# Antibody Fv interface review: a Marispirochaeta aestuarii response regulator

Target, a response regulator from Marispirochaeta aestuarii: MRKAIVCVDDEAILLMGMKAVLEWAFGERFIYRTVCNALEVSGLLEGLQEKGIEIALLVTDLNMPDMRGDVLLEKIWEQNFRIPAIVVTGEADLYQTKLLVKKGIVKAVIKKPWKNMDFISTLRLFLEE

Starting Fv, numbered sequentially along each chain: VH: EVQLVQSGPELKKPGASVKVSCKASGYTFTDSLMNWVRQAPGQGLEWMGWIDTENGEPTYADDFKGRFVFSLDTSVSTAYLQISSLKAEDTAVYYCERPSSGGNWGQGTLVTVSS VL: DIQVTQSPSSLSASVGDRVTITCITSTDDMTFINWYQQKPGKVPKLLISGVSELAPGVPSRFSGSGSGTDFTLTISSLQPEDVATYYCLQLAGPFVTFGQGTKVEIK

Structure prediction before any mutation:
């Protein structure tokens, strides 16, 4: 069964770079999906579920114009999605993620700008065999 | 088995256009980005850009903004590189490449531009 | 503007020698390094992804290392079939750049 990794960030160019890194690092183990608009995430997740595709990981920015990533994550939780999340965010937003980490919704926080090797190493902790 | 099969060599005059194809098989075409890479005779590899096969959105390296256009036909799992207003310096082998942990390269398409 | 400087541009070594090729990047932000081998007349082949991960089927004499802006491809014991041009590739955010290449020959 193929599992999906979903990446959310309002900067489409960063998403394409992230998708390339994931493809080179993990290859055909996963399906990679990117979303530029946080309002569209629930629809994507529902569509993947309808196809029987498990979502292994959600990677999201917090600071997005239409809906903040912390709001997105709580919305997904309320909709009964139980997806491990990794937050990629700037230094100013670190405090805001602490409650989500305490609740077990956010598994790790990666500071922007990030090193792709640290990003990949973090993901491996949650995507093992 | 993943395969990227490119169209055959092209001989063109300056000012003409060319369209190189890259047909993918062995995986779901829309699940992976597609890179385009150029190699002029005796020279190194140059990244030209990539296209997101999920939504058709291209990104071009600075030197390839303009005369170079990436496109897709997902119904036949094929990526295209079109080069317009060909110049002699466009003479090169053009590769498609799919990011993967094993690396998947097309066999290359030689485009020769001469008077 | 991302720049990748690869050195040396060429080298000649004996079978069994340890060979080191260096790739210096202009930034360490969002950096991801791949190494490729291109034998004469052949298409490029991925050797190493993500600085140090050997691609499937690549002999263990190849290794990658590095951090920050300095990255190295090492061939621990050069073999005749390793005659090729080697390229590093840097992905930094949305930007991709190949190094200039290193031509490896046998003495």
């Amino acid at each position: 069964m193929r599992k999906a990794i979903v990446c959310v960030d309002d900067e489409a160019i960063l998403l394409m770079g992230m998708k390339a890194v994931l493809e080179w690092a993990f290859g055909e183990r996963f399906i990679y999906r990117t979303v530029c608009n946080a309002l569209e995430v629930s629809g994507l997740l529902e569509g993947l579920q309808e196809k029987g595709i498990e979502i292994a990981l959600l990677v999201t920015d917090l600071n997005m114009p239409d809906m903040r990533g912390d709001v997105l994550l709580e919305k997904i939780w309320e909709q009964n999605f139980r997806i491990p999340a990794i937050v990629v965010t700037g230094e100013a937003d670190l405090y805001q993620t602490k409650l989500l980490v305490k609740k077990g919704i956010v598994k790790a926080v990666i500071k922007k700008p990030w090193k792709n090797m640290d990003f990949i190493s973090t993901l491996r902790l949650f995507l093992e065999e | 088995e993943v395969q990227l099969v490119q169209s055959g060599p092209e001989l063109k005059k300056p000012g003409a256009s060319v369209k190189v194809s890259c047909k993918a098989s062995g995986y779901t075409f829309t699940d992976s980005l597609m890179n385009w890479v150029r190699q002029a005779p005796g020279q190194g590899l140059e990244w030209m850009g990539w296209i997101d096969t999920e939504n058709g959105e291209p990104t071009y390296a600075d030197d390839f903004k303009g005369r170079f256009v990436f496109s897709l036909d997902t119904s036949v799992s094929t990526a295209y590189l079109q080069i317009s207003s060909l110049k002699a310096e466009d003479t090169a082998v053009y590769y498609c490449e799919r990011p993967s942990s094993g690396g998947n390269w097309g066999q290359g398409t030689l485009v020769t531009v001469s008077s | 503007d991302i720049q990748v400087t690869q050195s040396p541009s060429s080298l000649s070594a004996s079978v069994g020698d340890r060979v080191t090729i260096t790739c210096i990047t202009s930034t360490d932000d969002m950096t991801f390094i791949n190494w490729y081998q291109q034998k004469p007349g052949k298409v490029p082949k991925l050797l190493i992804s993500g600085v140090s991960e050997l691609a499937p089927g690549v002999p263990s004499r190849f290794s990658g290392s590095g951090s920050g802006t300095d990255f190295t491809l090492t061939i621990s014991s050069l073999q005749p079939e390793d005659v090729a041009t080697y390229y590093c590739l840097q992905l930094a955010g949305p930007f991709v750049t190949f190094g200039q290449g290193t031509k490896v020959e046998i003495k």

All structures and outcomes here were computed from predicted interfaces, not measured.

## The first loop of each chain

Round 1 combined heavy S32R + light P94A, and predicted binding improved over the starting design. Heavy S32 had only grazed target E23. The arginine lay against target E23 and Y32, hydrogen-bonded to the backbone of G27 and formed a salt bridge with E28. Light A94 rested on target I13, as the proline had. A long, positive side chain reaching an acidic patch is the likelier source of the gain, though the edits were not separated. Both were kept, and this design became the parent.

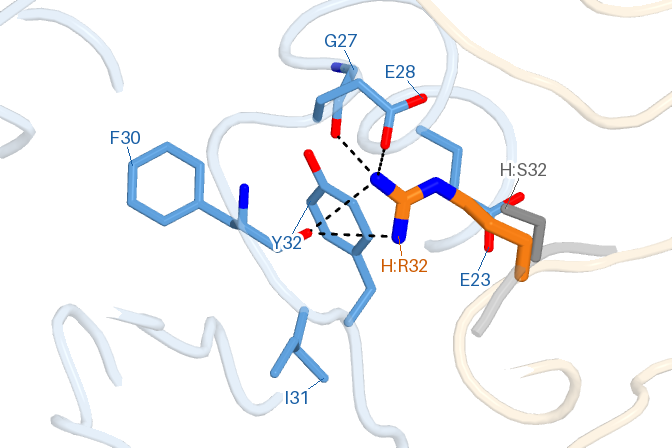
Heavy S32R is shown with the old side chain in gray, the new one in orange, and target residues including E23, G27, E28 and Y32 in blue. In every panel, a dashed line is a polar contact in that particular model; the description keeps to bonds found in a majority of the models.

In round 2, heavy L33I + light T31N + light F32W made the modelled interaction stronger. Light W32 kept the phenylalanine's contacts with target V21, W24, A25, N116 and M117 and also reached I120, suggesting that this largely nonpolar surface had room for a bigger ring. Light N31 made a backbone-to-backbone hydrogen bond with target N116, while heavy I33 added target M16 to the leucine's contacts. Nearby, light M30 gained target L14 and light L91 gained G17, but light L89 lost W24. No single edit can be credited, and all three passed into the parent.

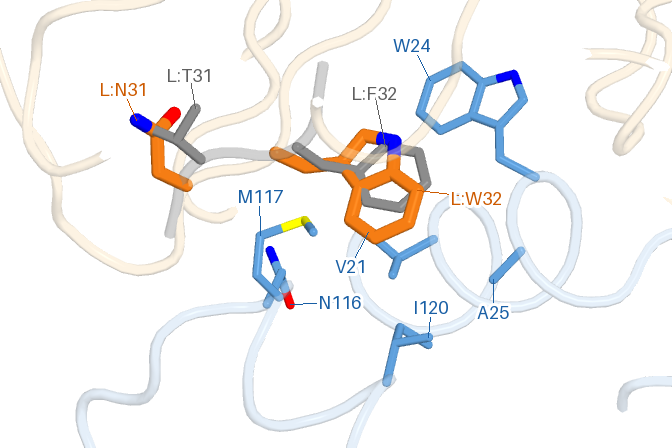
Light F32W + light T31N are shown with target V21, W24, A25, N116, M117 and I120.

## Charged contacts and the surface around target W24

Round 3 tried heavy E54D + light D29E and left predicted binding about the same. Heavy E54 had formed salt bridges with target K19 and R33, which the shorter aspartate only brushed. Light E29 stayed against target P113. A salt bridge appeared between heavy D31 and target R2 and may have offset the loss. The parent was retained.

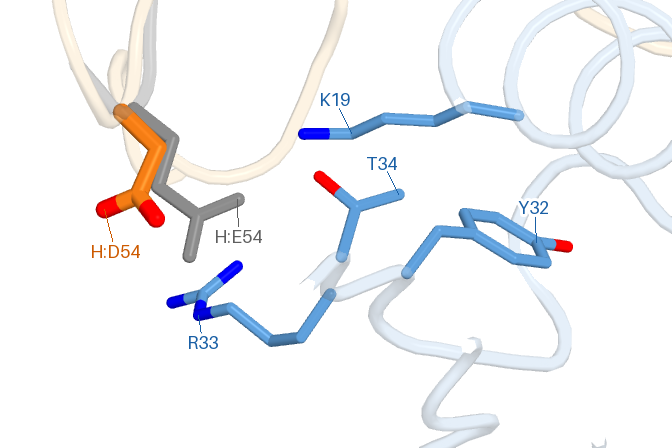
Heavy E54D is shown beside target K19, Y32, R33 and T34.

Round 4, heavy S100R + light D29L + light L91A, gave a far poorer predicted binder. Light L91 had covered target G17, V21 and W24, whereas alanine reached only W24. Light L29 still met target P113, and heavy I33 lost M16. Heavy R100 replaced the serine's faint contacts with a salt bridge to target E28, and other polar contacts formed, including light E53 with target R124, without rescuing the design. Lost nonpolar packing at light 91 is a plausible cause, though the other edits may share the blame. None was kept.

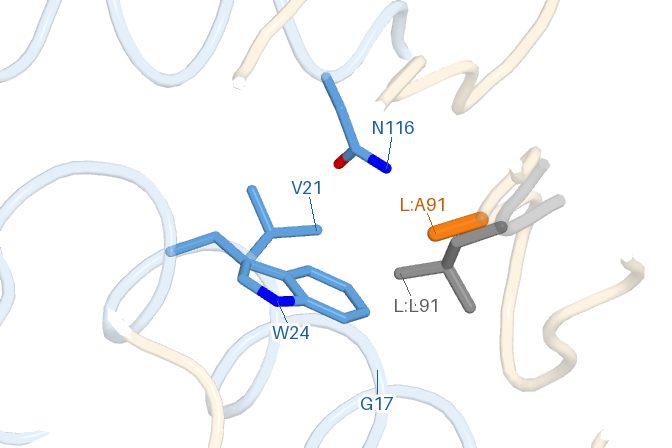
Light L91A is shown with target G17, V21, W24 and N116.

With heavy R98K + light D28S + light D29M in round 5, the modelled interaction got weaker. Heavy K98 preserved the salt bridge to target E28, and light M29 remained on target P113. Light S28, however, gave up the aspartate's salt bridge to target K115, and light N31 lost its backbone bond to N116. Removing the negative charge may have loosened this loop's hold, although that edit was not tested alone. The parent stood.

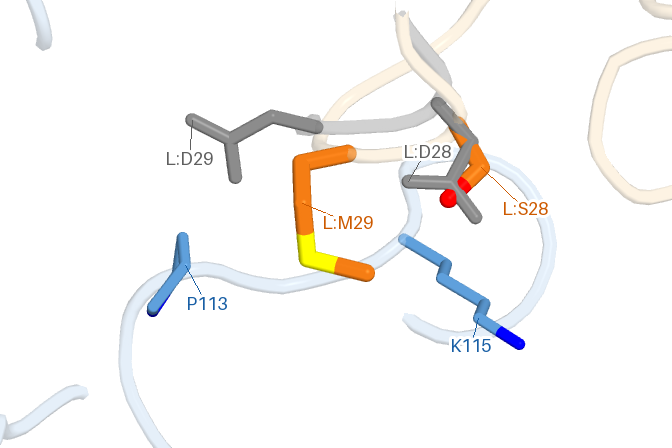
Light D28S + light D29M are shown near target P113 and K115.

Round 6 paired heavy E54D + light E53T, and predicted binding was essentially unchanged. Heavy D54 again lost the bridges to target K19 and R33, and light T53 dropped a marginal contact with target R124. This time no new contact appeared in compensation, which suggests that the heavy E54 bridges contributed little. Neither edit was adopted.

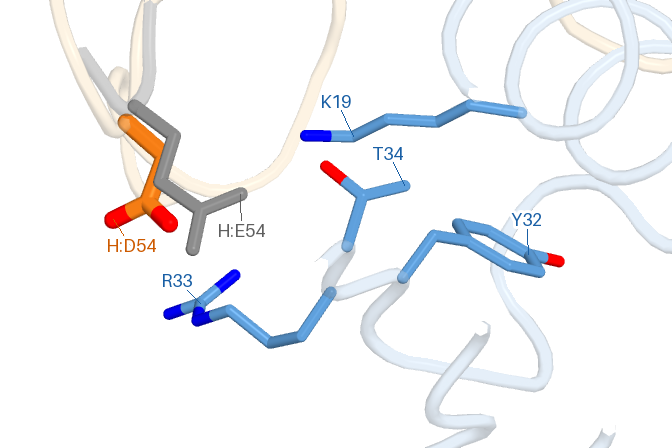
Target K19, Y32, R33 and T34 are drawn around heavy E54D.

## Along the target helix from I13 to A25

Round 7 introduced heavy S101T + light G93M + light A94P, with little effect on the modelled interaction. Where glycine had scarcely met target G17, light M93 contacted target L14, G17, M18 and W114. Light P94 kept target I13, heavy T101 lost the serine's fleeting contacts, and light L91 lost target G17. The contacts do not explain why the methionine's added packing brought no net gain. The edits were set aside.

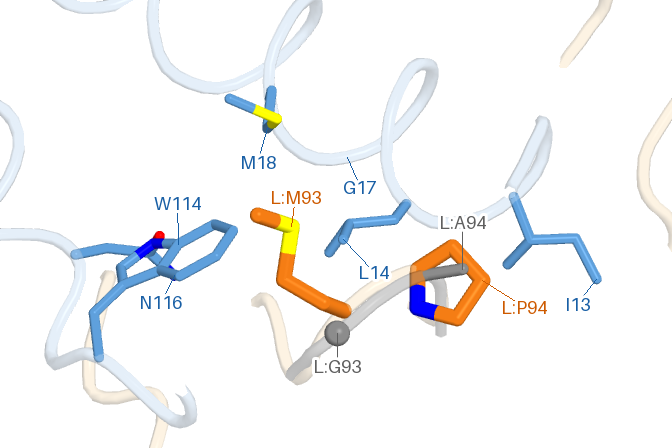
Light G93M + light A94P are shown with target residues including I13, L14, G17, M18 and W114.

Heavy N35D + heavy W50F + heavy P99G, in round 8, reduced predicted binding. The smaller ring of heavy F50 held target M16 and A20 but lost G17. Heavy G99 only skimmed target W24, on which the proline had rested, and heavy D35 lost the asparagine's slight contact with that ring. Heavy R32, heavy I33 and light M30 also shed some packing, though a few contacts formed elsewhere. Thinner coverage of the helix may explain the decline, as might a more flexible loop or the new charge. The parent stayed.

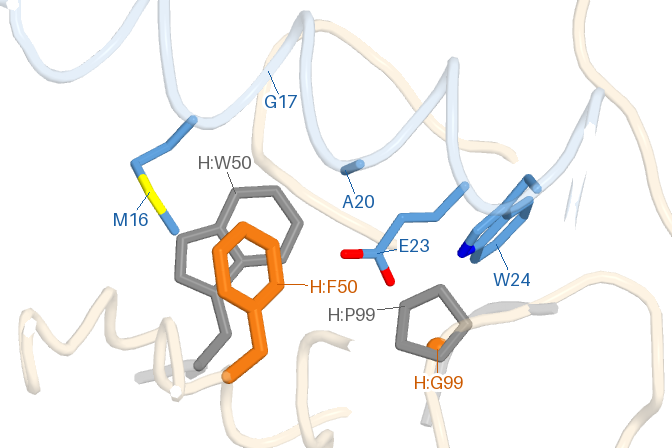
Heavy W50F + heavy P99G are shown with target M16, G17, A20, E23 and W24.

After round 9, heavy T28I + heavy P99I, the design was expected to be a stronger binder. Heavy I28 remained at the fringe of target R2, while heavy I99 extended the proline's contact with target W24 to E23. New hydrogen bonds joined heavy R32 to the backbone of target F30 and the backbone of heavy S101 to that of target E23. Heavy D31 also bridged to target R2, although light N31 lost its bond to N116. Isoleucine at heavy 99 probably fitted the helix better and let its loop settle, but it was not tested alone. Both edits joined the parent.

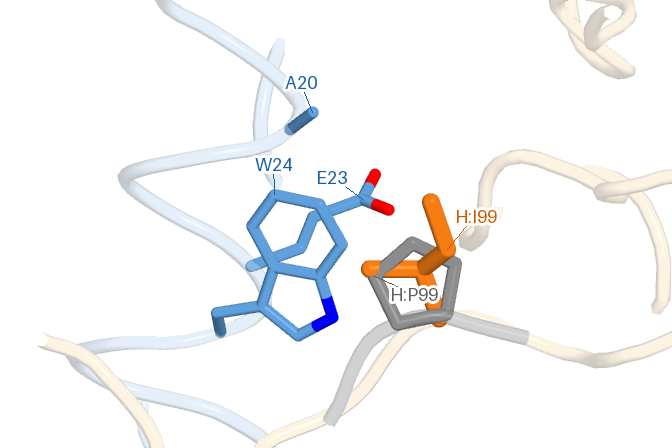
Heavy P99I is shown against target A20, E23 and W24.

## Heavy CDR3 and the rim of the interface

In round 10, heavy T59V + heavy S101G produced a comparable predicted binder. Heavy V59, like the threonine, hardly reached target I13 and M16. Heavy G101 preserved the bond to target E23, as might be expected of an interaction between backbones. Neither edit was carried forward.

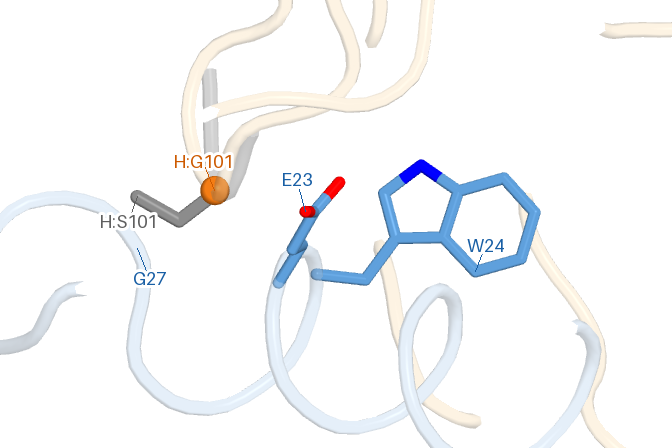
Heavy S101G is shown with target E23, W24 and G27.

Round 11 brought heavy I99F + heavy S101R + light D28R, and the modelled interaction weakened. Heavy F99 kept target W24 but exchanged E23 for A20. Heavy R101 lost the backbone bond to target E23 and placed a positive charge near target R124. Light R28 lost the salt bridge to target K115 and found no stable partner. Arginine probably suited neither of these basic neighbourhoods, though the bulky phenylalanine may also have contributed. All three were discarded.

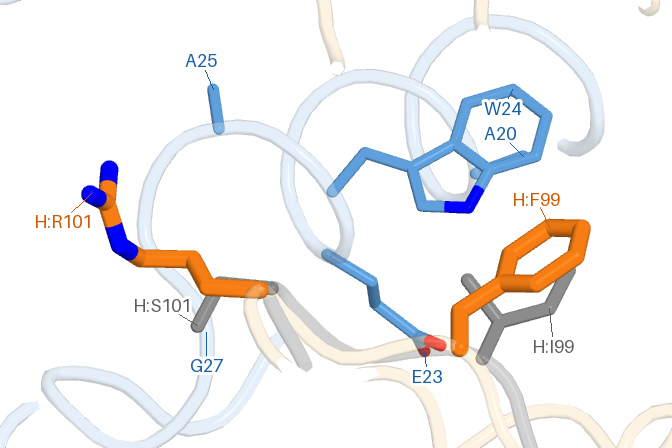
Heavy I99F + heavy S101R are shown with target A20, E23, W24, A25 and G27.

Under heavy S100T + light G93N in round 12, predicted binding held about level. Heavy T100 lost the serine's hydrogen bond to target E28, and light N93 was as marginal to target G17 as glycine had been. Heavy R32 traded packing against target E23 and Y32 for a salt bridge with E23, and heavy W50 gained W24. These shifts may have cancelled out, and the parent was kept.

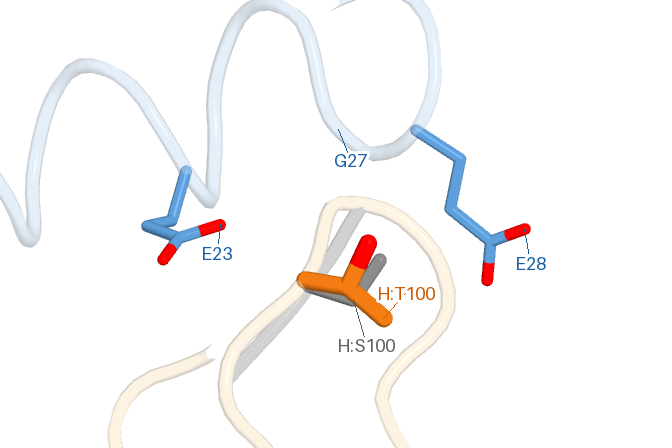
Heavy S100T is shown beside target E23, G27 and E28.

Round 13 tested heavy I99V + light G50M, and the modelled interaction was about as strong as before. Valine preserved the contacts with target E23 and W24, suggesting that either branched side chain fits. Light M50 lay against target M117 and I120, which glycine had left largely untouched, but light W32 lost M117 and light N34 lost W24. Packing seems to have moved without increasing. The parent was not replaced.

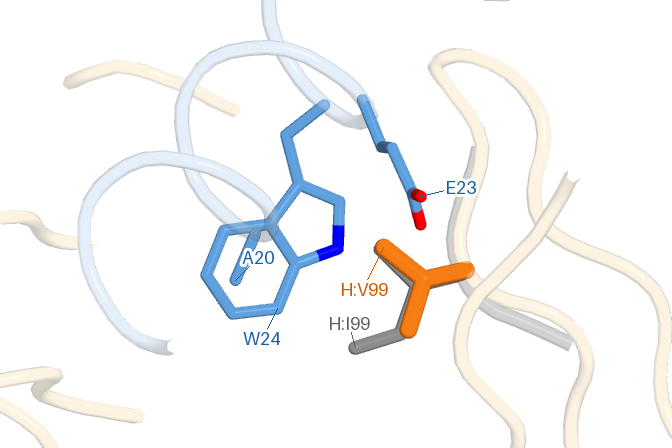
Heavy I99V is shown with target A20, E23 and W24.

Round 14, heavy I28Q + light N31H, made no appreciable difference to predicted binding. Heavy Q28 lost a glancing contact with target R2, and light H31 stayed as loosely associated with target N116 and M117 as the asparagine. Both side chains appear peripheral, and neither edit was kept.

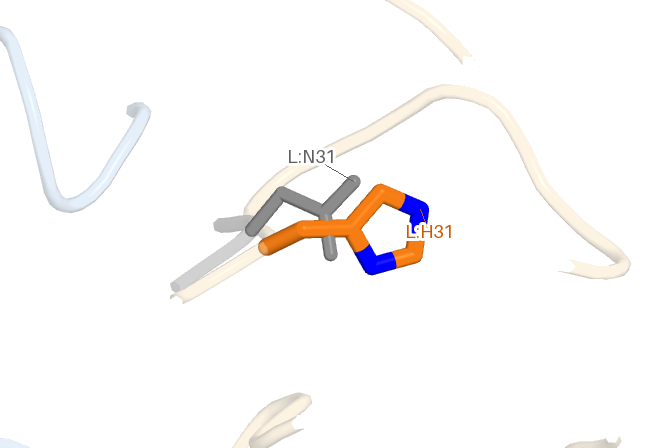
Light N31H is shown with no target residue near enough to be drawn.

## The whole interface

The best design came from round 9 and was a far better predicted binder than the start, with a confidently modelled interface. It carried heavy T28I + S32R + L33I + P99I and light T31N + F32W + P94A.

Its sequence: VH: EVQLVQSGPELKKPGASVKVSCKASGYIFTDRIMNWVRQAPGQGLEWMGWIDTENGEPTYADDFKGRFVFSLDTSVSTAYLQISSLKAEDTAVYYCERISSGGNWGQGTLVTVSS VL: DIQVTQSPSSLSASVGDRVTITCITSTDDMNWINWYQQKPGKVPKLLISGVSELAPGVPSRFSGSGSGTDFTLTISSLQPEDVATYYCLQLAGAFVTFGQGTKVEIK

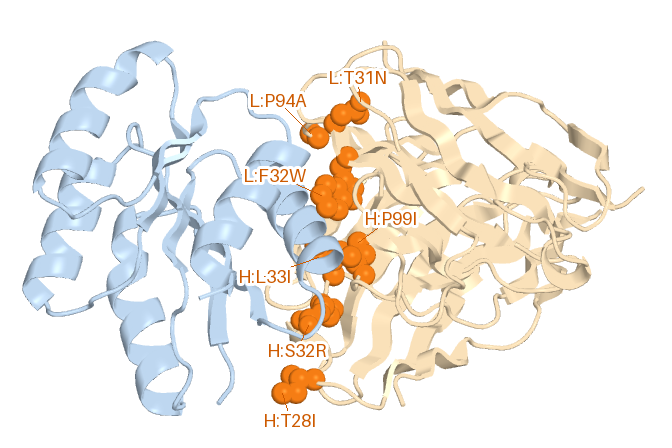
The whole final complex is shown with the target in pale blue, the binder in pale orange and the side chains that differ from the start as orange spheres.

The predictions favored nonpolar coverage of the target helix from M16 to A25 and of neighbouring M117 and I120. That meant large aromatics at light 32 and heavy 50, leucine at light 91, isoleucine at heavy 33, and isoleucine or valine at heavy 99. Around this core they favored complementary charges: arginines at heavy 32 and 98 facing target E28, and aspartate at light 28 facing target K115. Heavy D31 and D52 also paired with basic target residues but were never varied.

Most of these preferences are inferred from grouped edits. Designs that shortened heavy 54 or added methionine at light 50 or 93 fared about the same as their parents. The predictions argued against shrinking light 91 or heavy 50, putting glycine or phenylalanine at heavy 99, removing the acid at light 28, and bringing positive charge near target K115 or R124.